The target is a SpoVT-AbrB domain-containing protein from Bacillaceae, possibly a single domain of it.

Target sequence: MYTKNYSVPVELNKAIDMIIECTVSTRFTVRIPKLIREILSISPGDLVNVGFSNNQEALLISKAIHDTIDNKIIVSKSNIITIPVELRRYLNIKRGDQFKIYNINNRIMVLMKKK

Starting nanobody (VHH), numbered sequentially along the chain: EVQLLESGGGLVQAGDSLRLSCAASGRTSSTAAMGWFRQAPGKEREFVAAISLIFGSTYYADSVKGRFTISRDNAKNTVYLQMNSLKPEDTAIYYCAATQISIPGVLYEAEFYNYWGQGTQVTVSS

In silico complex, binder last:
């Protein structure tokens, strides 16, 4: 009986549907829903990292936990973040776009653009 | 599915330079970032460097900043790790890894990489 002993791949595709939507404002901002803020422990004044997923064409947000300066965004006192211009353009995000929200490992908020 | 093939490891003396290569093949169009991790005997696998394949942003562990440089080929699908001023503490198996997710804070963590190479040994003698 042969068995393969690989390092098990990280299960990055196990996103949990939060059954929540959000909308891109006219200033290319999004409000982080309360449930997401609680799960990710995000408060006004915190830094978040904003990134993307090529496979899902999704915008990604996580609390900043490393000392890096790239793509760190301050959460406003109204729990709003601004989408970086390069990501907005790359993902073709337009004002008024709606996103479905998913959660990966209680670490990453995933915004998948509604079609 | 992405396959990763590392090359360029070997035995060198302290102070020498070495360049590792990682060629990616398969469904590479969904890959957002690639990185290097290393594992020394008796230690846990640790982050070395990562690069965004879309924007070119680079990220380094503090222990290698200023000595190692991660870069990518214009033809895409290949990343390099230039290792200068090597120290015996750099001795490890170096693994190439790839992910569909590019968030700066996550690229430091092995659990967010989907694909891994088999590793190439780098040994730095004093």
């Amino acid at each position: 009986m042969y068995t393969k002993n690989y390092s098990v791949p990280v299960e990055l595709n196990k996103a949990i549907d939060m059954i929540i939507e959000c909308t891109v404002s006219t200033r290319f901002t999004v409000r982080i829903p309360k449930l997401i803020r609680e799960i990710l422990s995000i408060s006004p004044g915190d830094l978040v990292n904003v990134g993307f997923s090529n496979n899902q064409e999704a915008l990604l947000i996580s609390k900043a936990i490393h000392d890096t300066i790239d793509n760190k965004i301050i959460v406003s006192k109204s729990n709003i973040i601004t989408i970086p211009v390069e990501l907005r353009r790359y993902l073709n995000i337009k004002r008024g776009d709606q996103f479905k929200i998913y959660n990966i490992n209680n670490r990453i908020m995933v915004l998948m653009k509604k079609k | 599915e992405v396959q990763l093939l590392e090359s360029g490891g070997g035995l060198v003396q302290a102070g020498d330079s070495l360049r590792l290569s990682c060629a990616a093949s398969g469904r590479t169009s969904s890959t957002a970032a690639m990185g290097w991790f290393r594992q020394a005997p008796g230690k846990e696998r640790e982050f070395v460097a990562a690069i965004s394949l879309i924007f070119g942003s680079t990220y380094y562990a503090d222990s290698v900043k200023g000595r190692f440089t991660i870069s990518r080929d214009n033809a895409k699908n290949t990343v390099y790790l230039q290792m200068n001023s090597l120290k015996p503490e750099d001795t490890a198996i170096y693994y190439c890894a790839a992910t569909q997710i590019s968030i700066p804070g996550v690229l430091y963590e092995a659990e967010f990489y989907n694909y891994w190479g088999q590793g190439t040994q780098v040994t730095v003698s004093s």

All structures and outcomes here come from computational prediction, and none has been measured in an assay.

The S102H/Y108S/N114F variant, modelled in complex with the target, is seemingly a weaker binder than the starting design. All three replacements lie in CDR3, where Ser102 makes a backbone hydrogen bond with target Phe52, Tyr108 rests against target His66 and Thr68, and Asn114 only grazes the surface. The variant has no reliable pose, so the cause is unclear. The starting design remains the parent.

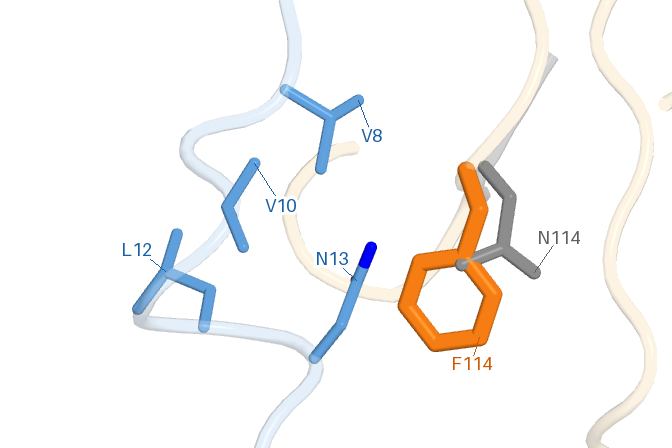
N114F near target Val8, Val10, Leu12 and Asn13, with the old side chain gray, the new one orange and target residues blue. Throughout, dashed lines are the polar contacts of just the one model drawn; some don't hold up in repeat predictions, and the text doesn't count them.

Predicted consequence of I101L: strengthened binding. In CDR3, Ile101 touches target Leu60, while Leu101 also reaches target Leu12 and Ile104. Moving the branch away from the backbone may suit this hydrophobic patch. Although binder Ser30 loses contact with target Asn55, this design becomes the parent.

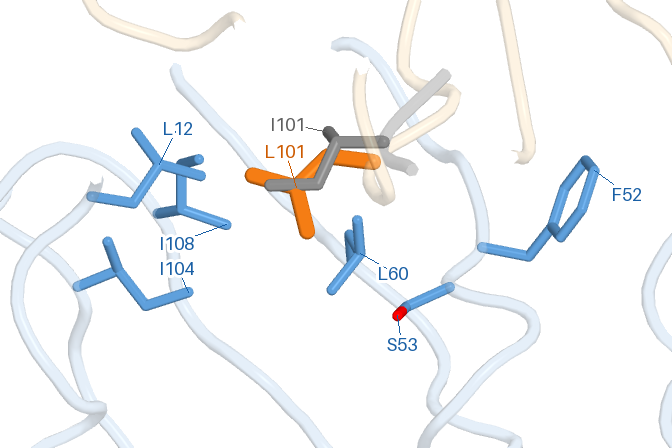
I101L with target Leu12, Phe52, Leu60 and Ile104.

As for the S52D/V106L variant, it is predicted to bind the target far better. In CDR2, Asp52 sits against target Phe52, which serine only brushes. In CDR3, Leu106 keeps valine's contact with target Ile108, and its longer side chain may cover that residue more fully. Binder Leu101 loses target Ile104. Neither replacement can be credited alone, and both are carried forward.

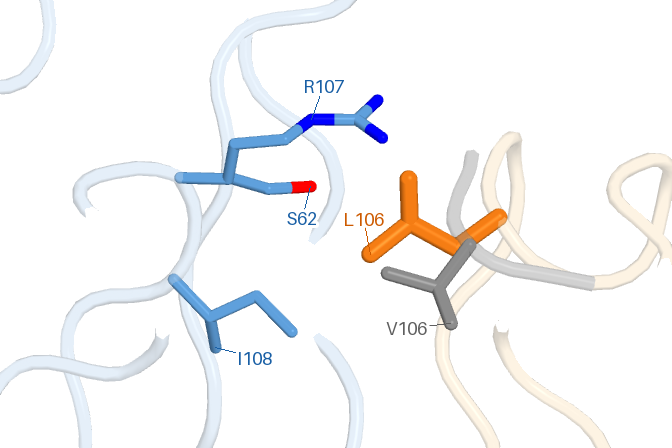
V106L with target Ser62, Arg107 and Ile108.

Introduced into this binder, Y108I is a roughly neutral change for predicted binding. Tyr108 lies against target Thr68 and Asp70 and hydrogen-bonds to the latter, whereas isoleucine leans on target His66. One loop contact apparently substitutes for another. The parent keeps tyrosine.

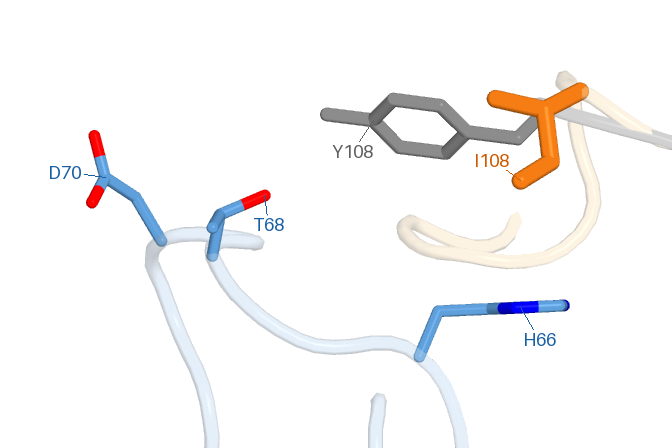
Y108I with target His66, Thr68 and Asp70.

When Y59E/E109M/E111V is introduced, the modelled complex is far weaker, with no dependable pose. In the parent, CDR3 residues Glu109 and Glu111 form salt bridges with target Arg107, and Glu109 also hydrogen-bonds to target His66. Hydrophobic side chains can do neither. Replacing CDR2 Tyr59 also puts a negative charge where the binder meets target Asp70. Either effect could contribute, and the parent stays.

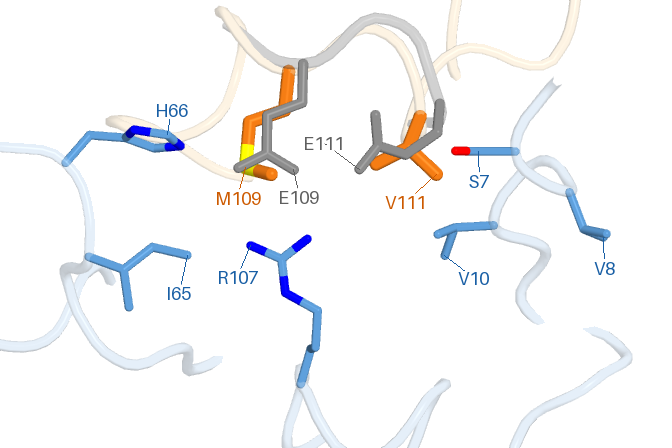
E111V and E109M, laid onto the parent's pose, with target Ser7, His66 and Arg107.

The T99S/Q100N/L101G variant of CDR3 is seemingly a stronger binder in the model. Position 99 makes no lasting contact either way. Gln100 only skims the target in the parent, while Asn100 makes a backbone hydrogen bond with target Asn54 and touches Asn55. Gly101 gives up leucine's packing against target Val10, Leu12, Ser53 and Leu60. A more flexible loop may settle better against the target backbone, though no replacement is isolated. This design becomes the parent.

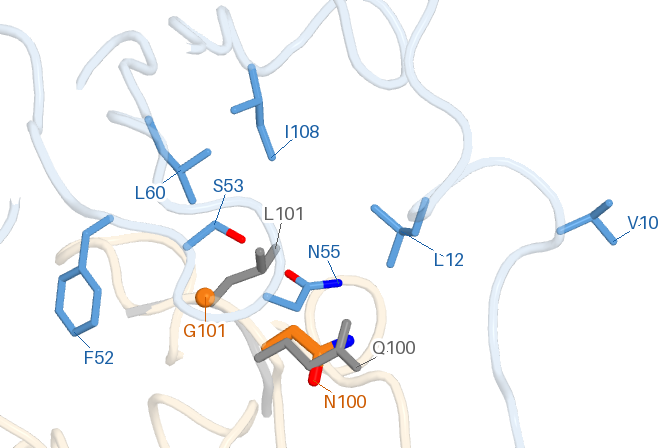
Q100N and L101G with target Leu12, Ser53, Asn55 and Leu60.

Predicted consequence of G105Y/Y113N: greatly weakened binding. In CDR3, Gly105 passes close to target Asn49, His66 and Asp70, and Tyr113 has no persistent target contact. A ring at 105 might crowd the interface, or Tyr113 might support the loop, but no reliable pose emerges to decide this. The parent is retained.

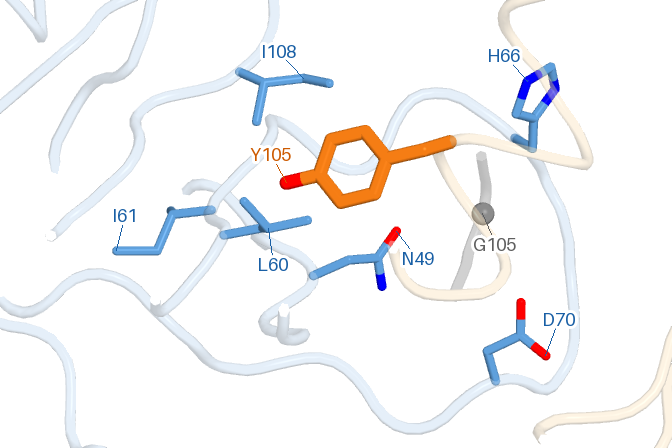
G105Y, laid onto the parent's pose, with target Asn49, His66 and Asp70.

With I54R/A110L/N114D, the nanobody is expected to bind the target worse. In CDR2, Arg54 meets target Phe52 and Tyr90 just as isoleucine does, but brings a charge to an aromatic patch, which may be costly. In CDR3, position 110 stays clear of the target, and Asp114 gains only a glancing contact with target Leu12. None is kept.

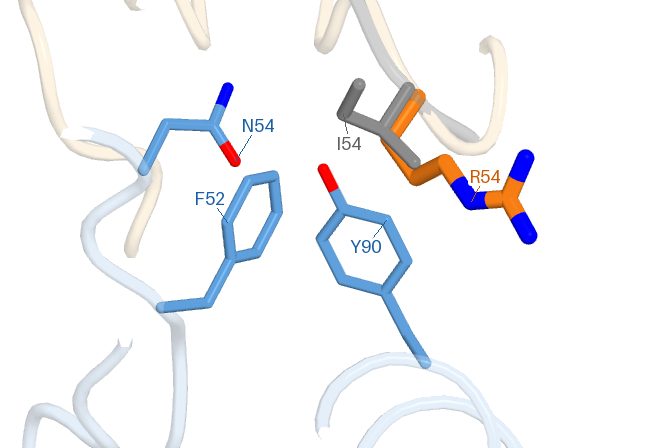
I54R with target Phe52, Asn54 and Tyr90.

Introduced into the parent, T31I/I54V/G105Y is a setback for predicted binding. In CDR1, Ile31 preserves the backbone hydrogen bond to target Asn54. The smaller Val54 still touches target Phe52 and Tyr90, perhaps less fully. Tyr105 rests on target His66, so a ring there can be accommodated in a pose. The contacts do not single out a cause, and the parent is unchanged.

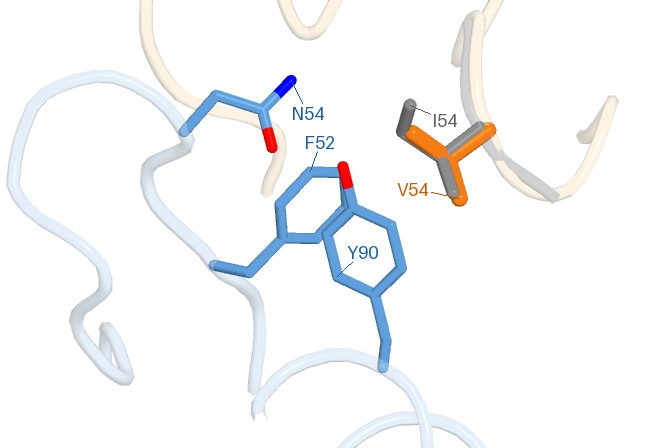
I54V with target Phe52, Asn54 and Tyr90.

When S102T is introduced, the computed complex is far weaker. Threonine keeps the backbone hydrogen bond and packing with target Phe52, but binder Ala32 and Asp52 lose that ring, and binder Thr31 loses its bond to target Asn54. The added methyl group seems to push CDR1 and CDR2 off the target. Serine stays.

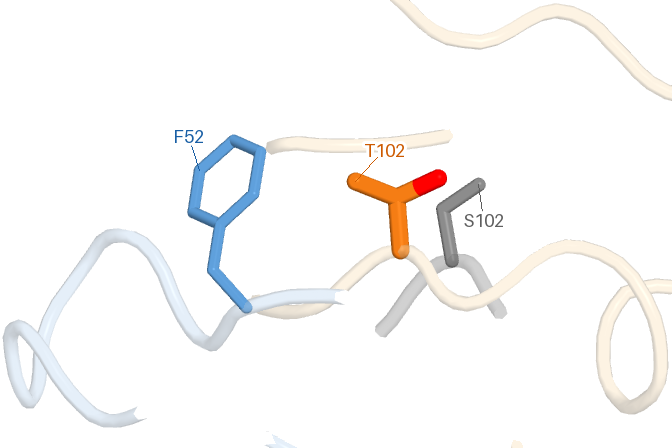
S102T with target Phe52.

Modelled with the target, the A32M/L106Q variant appears to be a much weaker binder. In CDR1, Met32 touches target Phe52 and Asn54 as alanine does, yet binder Thr31 and Asn100 both lose their backbone bonds to Asn54, and Asn100 leaves target Asn55. The extra bulk may wedge the chains apart. Gln106 also sets a polar amide against hydrophobic target Ile108. Both replacements are dropped.

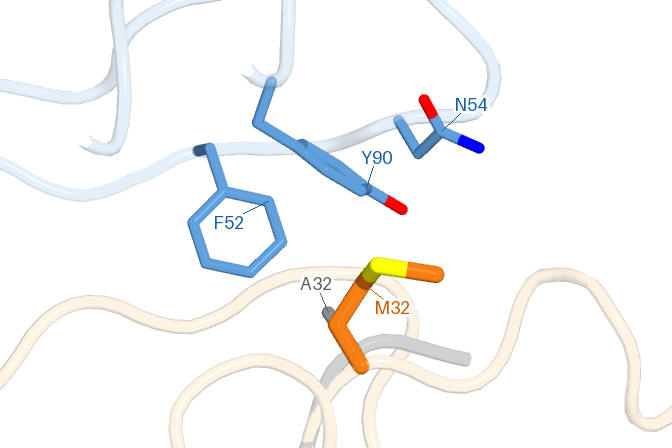
A32M with target Phe52, Asn54 and Tyr90.

Predicted consequence of G101V: weakened binding. Valine packs against target Leu12, Ser53 and Leu60, and binder Phe112 gains target Arg107, but binder Ile103 loses target Val50. Like the original isoleucine, valine branches next to the backbone, which may restrict the loop enough to outweigh added packing. Glycine stays.

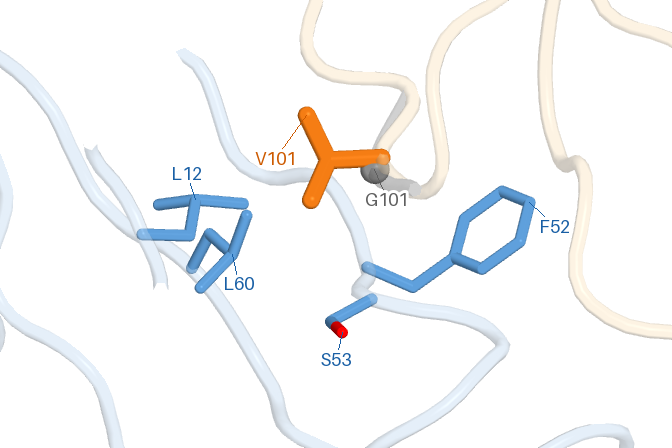
G101V with target Leu12, Phe52, Ser53 and Leu60.

As for G101L/S102N/I103L, this variant is predicted to bind far worse. Leu101 reaches target Ser53 and Leu60, and Asn102 keeps the backbone bond to target Phe52. Leu103 trades isoleucine's contacts with target Gly51 and Ile61 for Ile108. Binder Ser29 gains a backbone bond to target Asn54, but binder Asp52, Pro104 and Tyr108 lose target Phe52, Asn49 and Thr68, respectively. The loop seems to sit differently, and the parent stands.

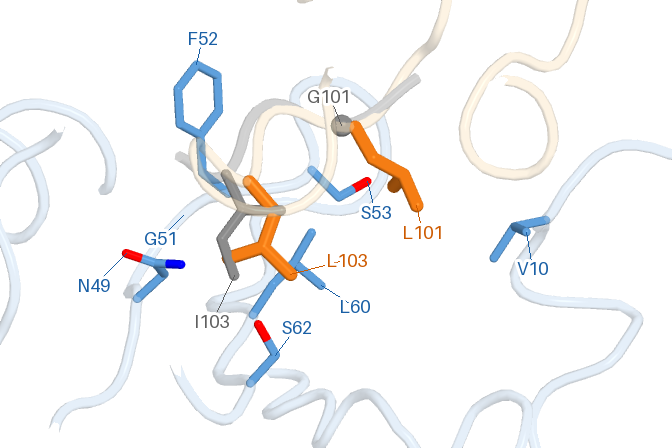
I103L and G101L with target Asn49, Gly51, Ser53 and Leu60.

Introduced together, N100Q/L106V/N114D is a large setback for predicted binding. Gln100 retains the backbone bond to target Asn54 and adds a hydrogen bond to Asn55, while Asp114 merely brushes target Asn5. Val106 has little hold on target Ile108, and binder Ile103 loses target Val50. This fits a need for leucine's reach at 106, without isolating it. The parent is kept.

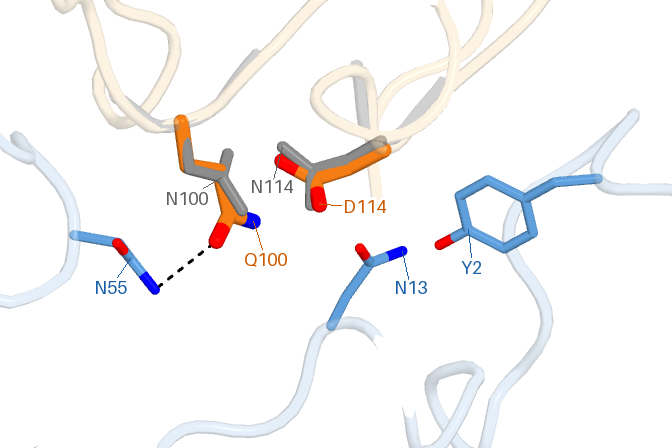
N100Q and N114D with target Tyr2, Asn13 and Asn55.

When S30P/I54R/I103F is introduced, the predicted complex is far weaker and cannot be placed reliably. In the parent, Ile103 fits against target Asn49, Val50, Gly51, Leu60 and Ile61, where a phenyl ring may be too large. Proline may also distort CDR1 where Ser30 meets target Asn55. Arg54 allows a pose in an earlier design, so it is unlikely to explain this alone. Nothing is carried forward.

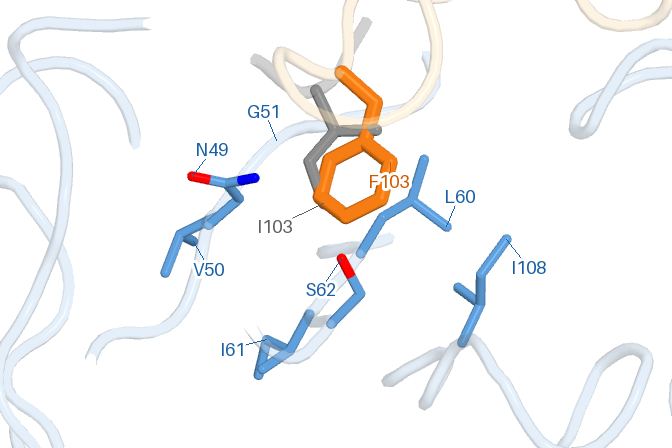
I103F with target Asn49, Val50, Gly51, Leu60 and Ile61.

The S102G/Y113R variant is seemingly a far weaker binder, with no settled pose in the model. Glycine removes the side chain beside target Phe52 and may loosen the backbone pairing. Tyr113 has no lasting target contact, so any effect of replacing it may be indirect. The parent remains.

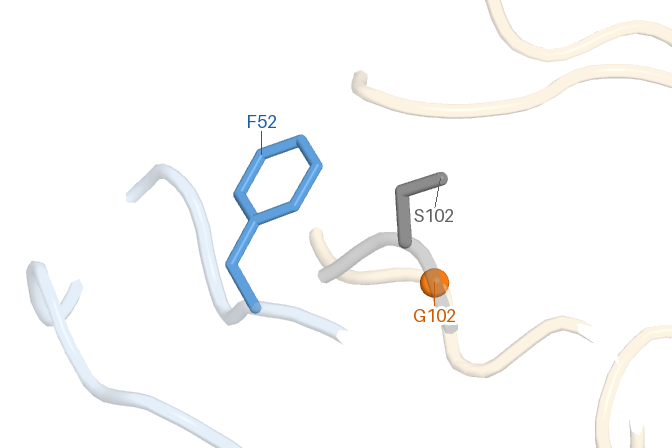
S102G with target Phe52.

The best design carries S52D/T99S/Q100N/I101G/V106L. It has a confidently modelled interface and is predicted to bind far better than the starting nanobody.

Its sequence: EVQLLESGGGLVQAGDSLRLSCAASGRTSSTAAMGWFRQAPGKEREFVAAIDLIFGSTYYADSVKGRFTISRDNAKNTVYLQMNSLKPEDTAIYYCAASNGSIPGLLYEAEFYNYWGQGTQVTVSS

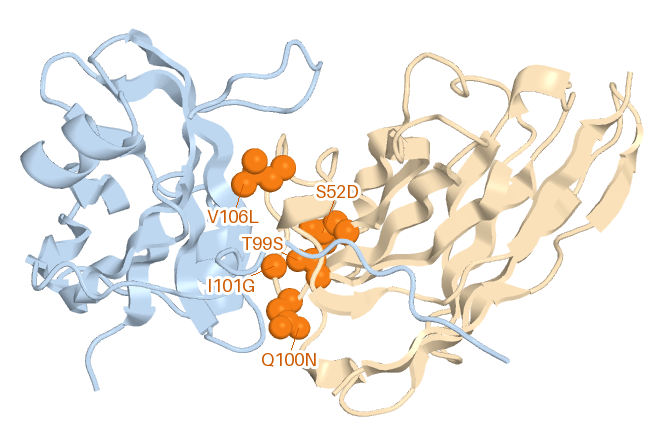
The whole final complex, with the target pale blue, the binder pale orange and side chains that differ from the start as orange spheres.

The predictions favor a binder that surrounds target Phe52 and hydrogen-bonds to the backbone there and at Asn54. Binder Ser102, Asn100 and Thr31 supply those bonds, with small Ala32 and Asp52 beside the ring. Serine is preferred at 102, where even threonine is strongly disfavored, and glycine beats valine at 101.

Hydrophobic contacts flank this core. Binder Ile54 and Phe55 cover target Phe52 and Tyr90, Ile103 fits against target Asn49 to Gly51, Leu60 and Ile61, and Leu106 and Phe112 meet target Ile108. An acidic side chain at binder 109 complements target Arg107, while position 108 accepts tyrosine or isoleucine.

The models argue for avoiding bulk at binder 32 and 102, branching next to the backbone at 101, aromatic rings at 103 and 105, charge at 54, shorter or polar residues at 106, and loss of the CDR3 glutamates or Tyr113. Apart from positions 101 and 102, these cautions rest on combined replacements and are less certain.